The starting design is an 85-residue minibinder that lays its first helix and fourth strand against PhoB, the bacterial phosphate regulon transcriptional regulatory protein. All structures and effects described here are predictions, and none rests on a measurement.

Target sequence: MLKKVFICEDEPAIAKLIKLRLNADGFKDITIFDNGEKLCEHIKGEKPDLLLLDVMIPGIDGMTILKTLKGDDSSKHVKVIMLTALSKEADIVKCLDMGADDYITKPFSPAELSSRVKKILR

Starting design: GRKIVIYTITVEDGELTVRLKRSAEGLTPEQEAAVREIASLSAQEVASTYRKLRAARVEATLTITPDGDNVNFDPKFKIEPRPHQ

This is the structural model for those sequences.
């Protein structure tokens, strides 16, 4: 698939498992960021079709990144799936109210991840 | 038959255990390498889940099956919270 996917996740094993599942689904253009500041700097020059964004990452946190991307006309088209350990309904509603296109709770199900990514990217 | 690899991965009392419950024959060398890598990464995910949730026990039953030249993997987690926390 020709879609561009960014993953912002600071735990290498989790980022690699996500990449392995998406590779198996045919998504080959995948870039991993382990820091929100690095992601924000890179995304100024290159926008993905989809960002998988952990809420709790070092540097600029995931909720701040989400708000910034969705508040800027140049990037609000970027699809964002939040990765969250936060399972409380209020926290999930907050992510969606801030413009997240979907969410996935951790520890993640590869089948759920695959289904949600495919749906968002068609 | 059906080619299914199953691991049980557990962290309890700070100890990580990885047990091969079912092996499969006829996997390609690439598939066998993927199975080992996924088991290793999944063990790290179980350990991370144990620490971050401050759980009493985390278990994943990891099923790995062929998918063309690659594999699919499906961990099913059981997370036991600490009592009286």
């Amino acid at each position: 698939m020709l879609k561009k996917v960014f993953i912002c996740e600071d735990e290498p094993a989790i980022a690699k498992l996500i990449k392995l599942r998406l590779n198996a689904d045919g998504f080959k253009d995948i870039t991993i960021f382990d820091n929100g500041e690095k992601l924000c700097e890179h995304i100024k020059g290159e926008k993905p079709d989809l960002l998988l964004l952990d809420v709790m990452i070092p540097g600029i946190d995931g909720m701040t990144i989400l708000k910034t991307l969705k508040g800027d006309d140049s990037s609000k088209h970027v699809k964002v799936i939040m990765l969250t350990a936060l399972s409380k309904e209020a926290d999930i509603v907050k992510c969606l109210d801030m413009g997240a296109d979907d969410y996935i709770t951790k520890p993640f199900s590869p089948a759920e991840l695959s289904s949600r990514v495919k749906k968002i990217l068609r | 038959g059906r080619k299914i690899v199953i691991y049980t991965i557990t962290v309890e009392d700070g100890e990580l255990t990885v047990r091969l419950k079912r092996s499969a024959e006829g996997l390609t060398p690439e598939q066998e390498a993927a199975v080992r890598e996924i088991a290793s990464l999944s063990a790290q995910e179980v350990a991370s889940t144990y620490r971050k949730l401050r759980a009493a026990r985390v278990e994943a039953t990891l099923t790995i099956t062929p998918d063309g030249d690659n594999v699919n993997f499906d961990p099913k987690f059981k997370i036991e919270p600490r009592p009286h926390q």

Along the binder helix, L41 rests against target A13, K16 and L17, with Q44 on A13, E45 on L17 and T49 on P107. Polar contacts flank this patch. At one end, binder E37 forms a salt bridge with target K16. At the other, target E11 takes a hydrogen bond from binder S48 and a salt bridge from binder K52, which also lies near the like charge of target K106.

On the binder strand, N72 hydrogen-bonds to target R21, and F73 lies across target L17, R21 and P110. Binder P75 meets target P110, while F77 and I79 cover target P107. Each mutant is made from, and compared with, the best binder so far, called the parent.

The first mutant, K52W/N72A/F73V, makes the modelled interaction much weaker. It has no reliable pose, so its contacts cannot be read. The substitutions remove the side chains that bonded to target E11 and R21 and shrink the one spanning target L17 and P110, and any of these losses could contribute.

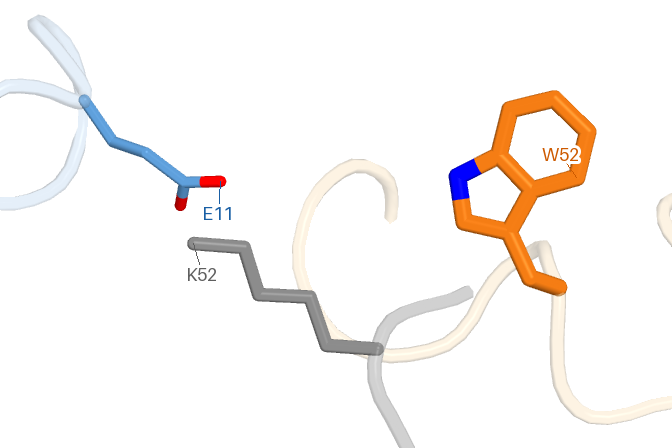
K52W is overlaid on the parent's pose near target E11, with the old side chain gray, the new one orange and the target's residues blue. In every panel, a dashed line is a polar contact in that particular model; some don't hold up in repeat predictions, and the text doesn't count them.

With L41F/S42L/N72L, the modelled interaction is also far weaker, and the binder's placement becomes uncertain. Larger side chains at 41 and 42 may crowd the helix around target L17, while leucine at 72 cannot make the asparagine's hydrogen bond to target R21.

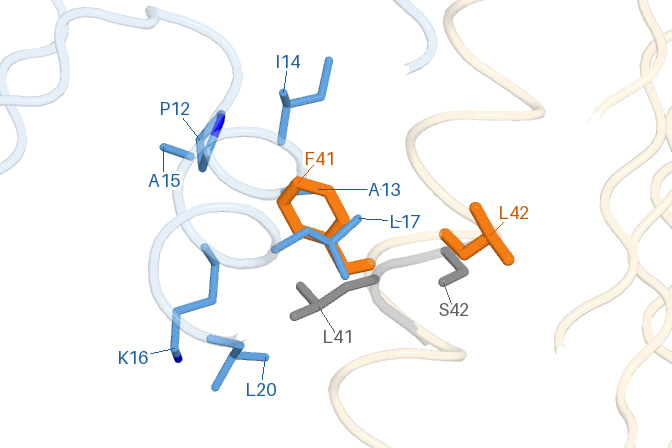
L41F and S42L are overlaid on the parent's pose beside target A13, K16, L17 and L20.

F73L/F77I greatly weakens the modelled interaction. Both strand positions stay hydrophobic but lose their rings, which lay on target L17, R21 and P110 (F73) and on target P107 (F77). No dependable pose remains, suggesting that smaller aliphatic groups replace at least one of these broad faces poorly.

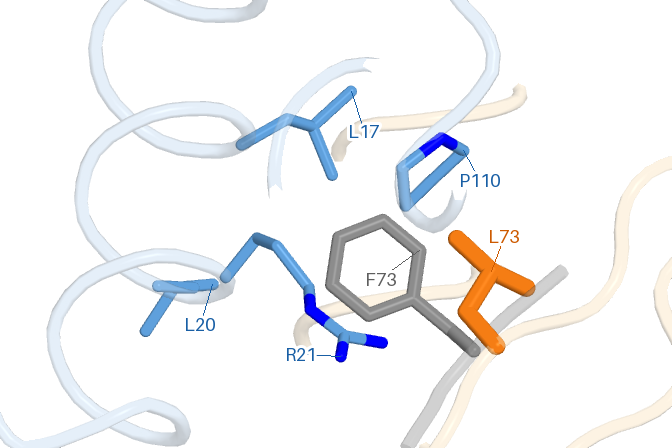
F73L is overlaid on the parent's pose among target L17, L20, R21 and P110.

A much weaker modelled interaction follows from K52L/V71L/F77Y. Binder L52 touches target A85 but gives up the salt bridge to target E11. Y77 stays on target P107, position 71 makes no lasting contact before or after, and binder N70 now reaches target A24. The lost charge pair or the added hydroxyl may be costly, but their effects are not separated.

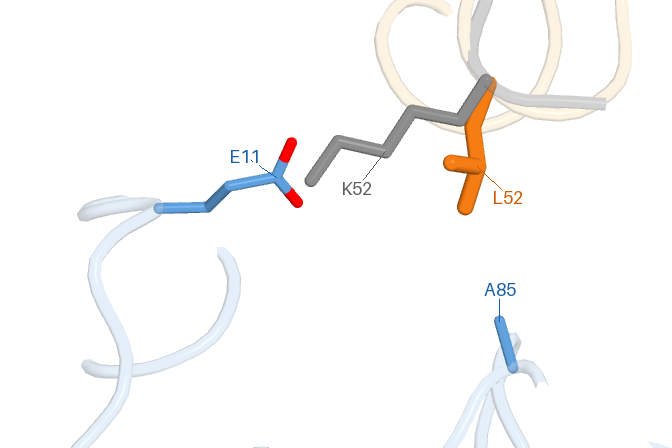
K52L is shown with target E11 and A85.

The modelled interaction gets weaker with E45A/R51K. Where E45 leaned on target L17, alanine only grazes target A13, I14 and L17; neither residue at 51 engages PhoB steadily. Binder T49 loses target P107. New contacts from binder K52, F73 and D74 to target D10, L20 and S109, respectively, apparently do not compensate.

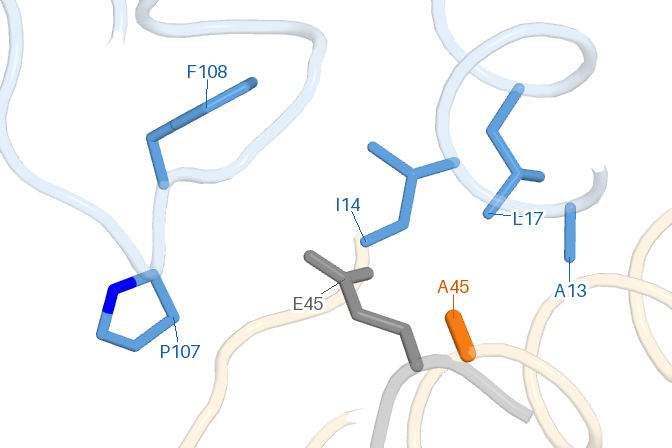
E45A is shown with target A13, I14, L17 and P107.

S42A alone leaves the modelled interaction far weaker, without a well-defined pose. The serine has only a glancing contact with target L17, so the interface contacts do not explain why removing its hydroxyl matters so much.

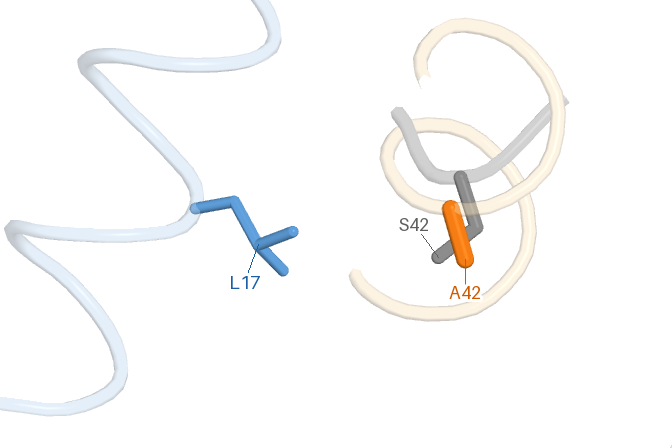
S42A is shown beside target L17.

E37F also weakens the modelled interaction sharply. The salt bridge to target K16 disappears, and the binder adopts a different pose, with F37 against target L17, F108, S109 and P110. The charge pair may help hold the helix in register, whereas an aromatic ring here may favor another hydrophobic patch.

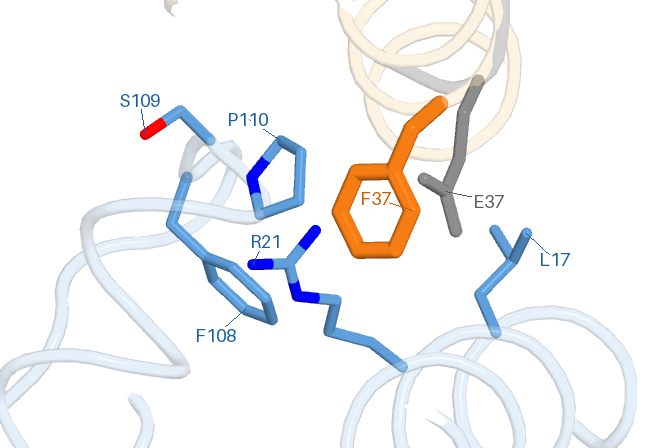
E37F is shown near target L17, F108, S109 and P110, with the parent overlaid on the mutant's pose.

For F77L, the modelled interaction is much weaker and no pose can be assigned with confidence. This single substitution isolates the ring lying on target P107. Aromatic faces stack well against proline, and leucine probably cannot supply the same flat surface.

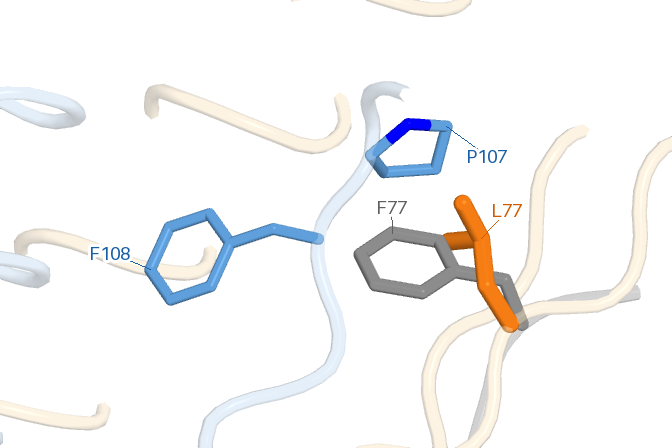
F77L is overlaid on the parent's pose next to target P107 and F108.

L41E/E45L/I79T produces a large weakening of the modelled interaction, again with uncertain placement. It puts a charge where L41 covered target A13, K16 and L17, removes the charge at 45, and makes a contact with target P107 smaller and more polar. Burying glutamate is a plausible penalty, though it is not tested alone.

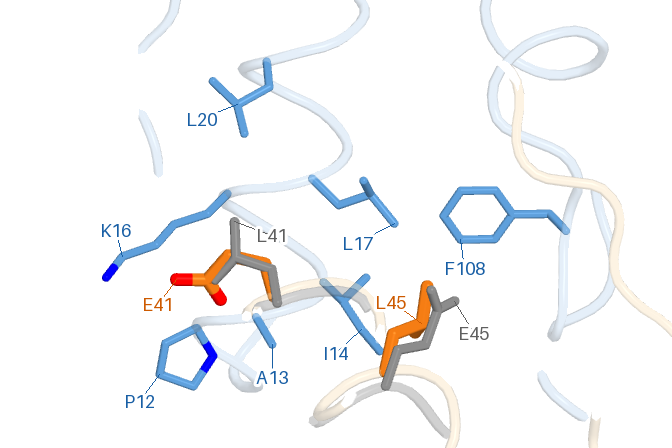
L41E and E45L are shown with target A13, I14, K16 and L17.

P75L makes the modelled interaction stronger, and this mutant becomes the parent. Leucine keeps the contact with target P110, while binder E37 and F73 both reach target L20 and the F73 backbone gains a hydrogen bond to target R21. Proline restricts backbone geometry, so replacing it may let the strand settle closer to PhoB.

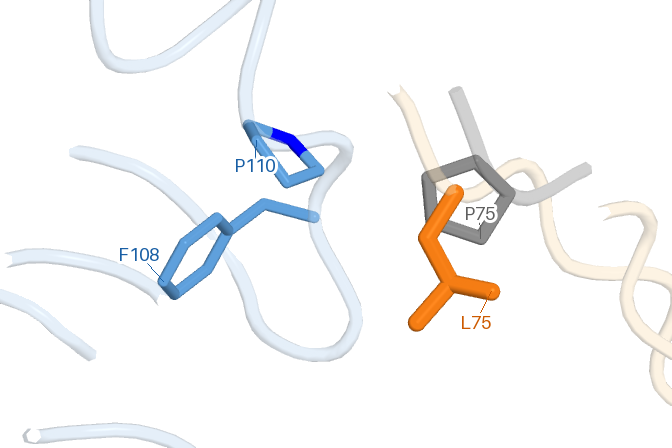
P75L is shown with target F108 and P110.

On this parent, S42L/E45F/D74Q gives a far weaker modelled interaction and no trustworthy pose. In the parent, binder E45 rests on target I14, and binder D74 hydrogen-bonds to target S109 and the backbone of A111 while also lying against A111. Glutamine may disturb that arrangement, and the bulkier residues at 42 and 45 may obstruct the helix.

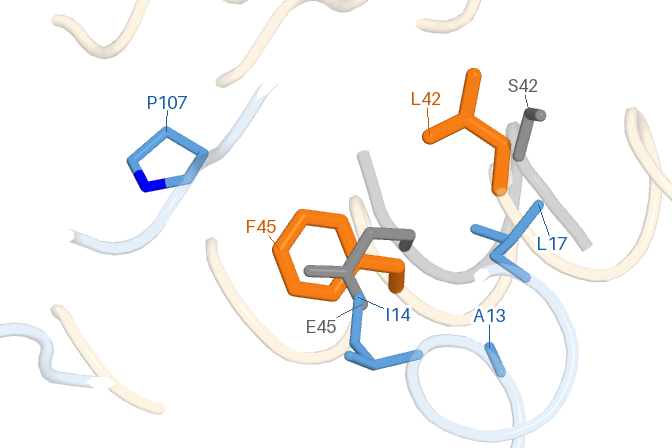
E45F and S42L are shown with target A13, I14, L17 and P107.

The modelled interaction becomes much stronger with L53K/F77W, and both substitutions are carried forward. Tryptophan keeps a ring on target P107 and adds a hydrogen bond to the backbone of target F108, which the indole NH allows and phenylalanine's side chain cannot make. L53 only brushed target P107, and K53 is similarly peripheral to target A85, K106 and P107. The contacts point toward W77, but neither substitution is tested alone.

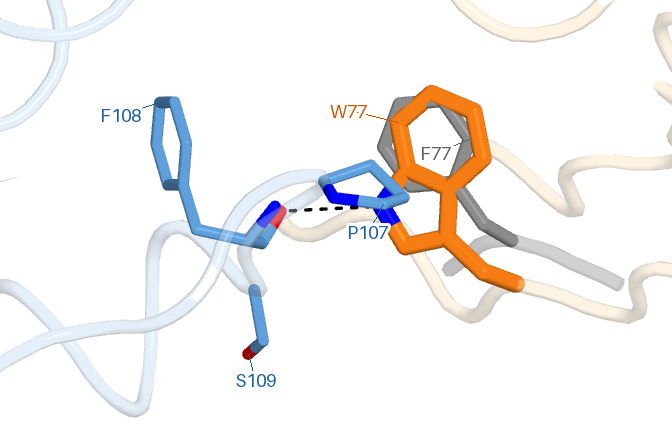
F77W is shown with target P107, F108 and S109.

D74E weakens the modelled interaction. Glutamate preserves the charge and the hydrogen bonds to target S109 and the A111 backbone, but no longer nestles against A111. The shorter aspartate seems better sized to make these bonds while staying close to the target.

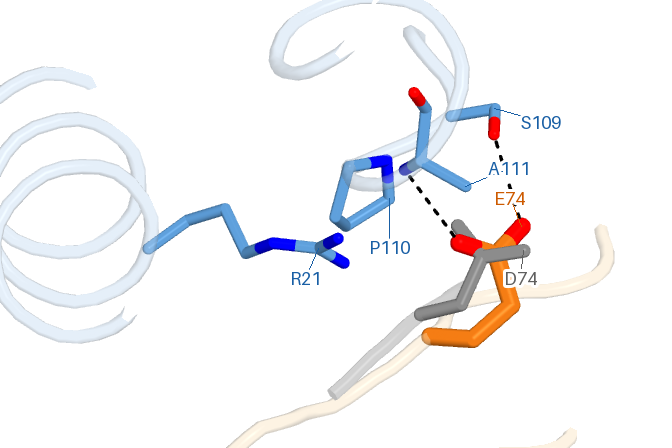
D74E is shown with target S109, P110 and A111.

E45A/S48R/K76A yields a stronger modelled interaction and becomes the parent. Binder R48 replaces the serine's hydrogen bond to target E11 with a salt bridge and lies along that residue, while binder K52 loses its own bridge to it. A45 gives up close contact with target I14 but removes a negative charge near target E11. Position 76 loses a marginal contact with target S109, and binder N72 now also rests against target R21. Since E45A appeared earlier in a losing mutant, its value may depend on context, such as an arginine pairing with target E11.

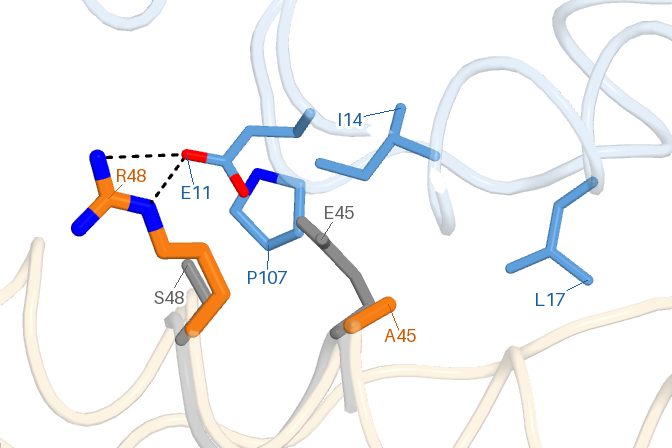
E45A and S48R are shown with target E11, I14, L17 and P107.

With L41Q/A45H, the modelled interaction gets weaker. Q41 retains the leucine's target neighbors, A13, K16 and L17, and H45 reaches target I14, L17 and P107, but binder Q44 loses target A13. Filling space with polar groups may be unfavorable on this largely nonpolar surface.

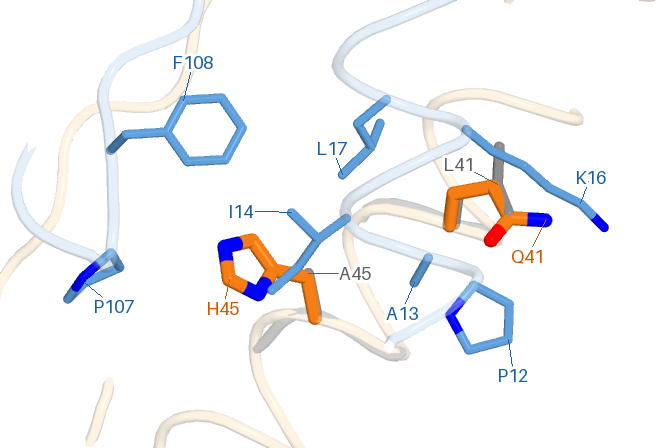
L41Q and A45H are shown with target A13, I14, K16, L17 and P107.

L41F/D74Y leaves a much weaker modelled interaction and an unresolved pose. Phenylalanine may be too bulky for the leucine's place against target A13, K16 and L17, and tyrosine is unlikely to reproduce the aspartate's compact bonding to target S109 and A111. Either could be responsible.

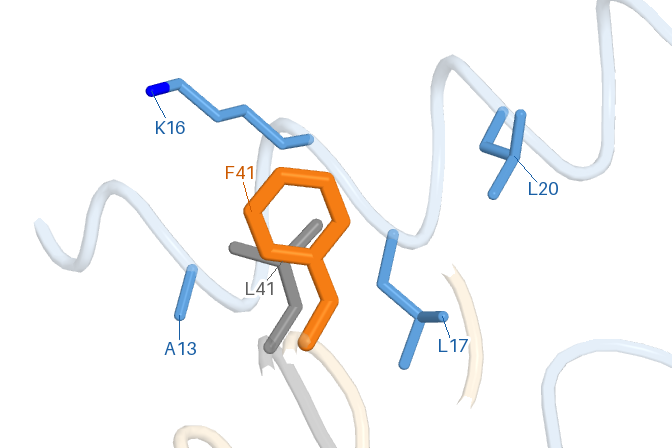
L41F is shown with target A13, K16, L17 and L20.

The modelled interaction is far weaker for S42M/F73V, which also cannot be placed reliably. The parent's F73 spans target L17, L20, R21 and P110, an area that valine is probably too small to cover. The loss of binder S42, already costly in S42A, may matter as well.

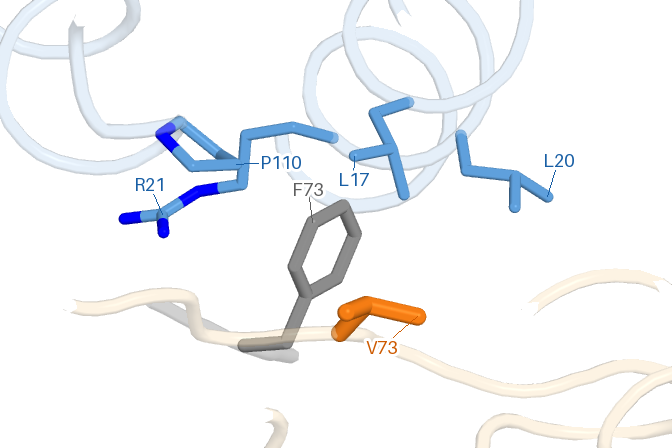
F73V is shown among target L17, L20, R21 and P110.

I38M/S42M weakens the modelled interaction greatly, leaving no convincing pose. Binder I38 only skims target L17 and L20, and S42 is just as marginal at L17, so the contacts offer little explanation. The result does match every other mutant that replaces S42.

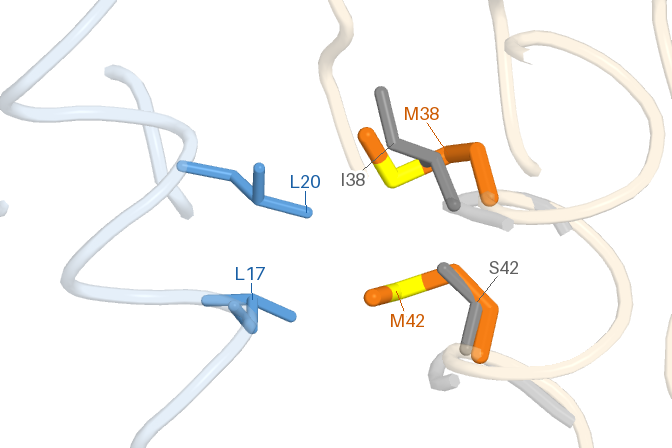
I38M and S42M are shown with target L17 and L20.

The best design overall carries E45A/S48R/L53K/P75L/K76A/F77W. Its modelled interaction is much stronger than that of the starting design, and its interface is predicted with confidence.

Final design: GRKIVIYTITVEDGELTVRLKRSAEGLTPEQEAAVREIASLSAQAVARTYRKKRAARVEATLTITPDGDNVNFDLAWKIEPRPHQ

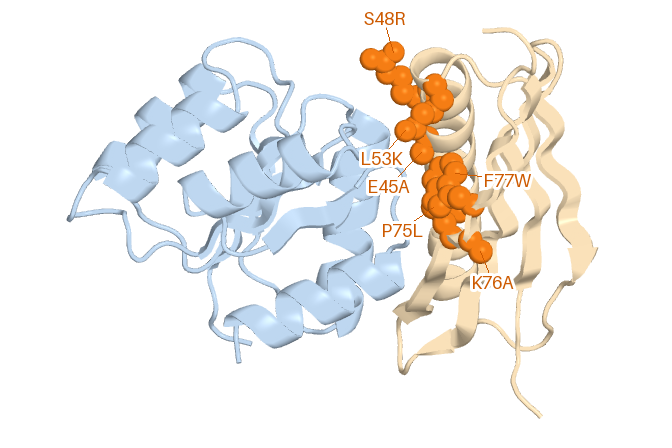
The final complex is shown with the target pale blue, the binder pale orange and the side chains that differ from the start as orange spheres.

Against PhoB, the predictions favor a binder that covers the hydrophobic surface around target L17, L20, P107 and P110 and makes well-fitted polar contacts at its edges. On the binder strand, this means phenylalanine at 73, leucine rather than proline at 75, and an aromatic ring at 77, where tryptophan can also bond to the target F108 backbone. Aspartate at 74 suits target S109 and A111, while binder N72 and I79 remain on target R21 and P107. On the binder helix, the favored combination places leucine at 41 between charges that complement the target: glutamate at 37 for target K16 and arginine at 48 for target E11, accompanied by a small, neutral residue at 45.

Single substitutions argue against phenylalanine at binder position 37, leucine at 77, a longer acid at 74 and loss of the serine at 42, however slight its contact looks. With less certainty, because the evidence comes from combined substitutions, the predictions also disfavor smaller aliphatic residues at 73, polar or aromatic residues at 41 and bulky residues at 45.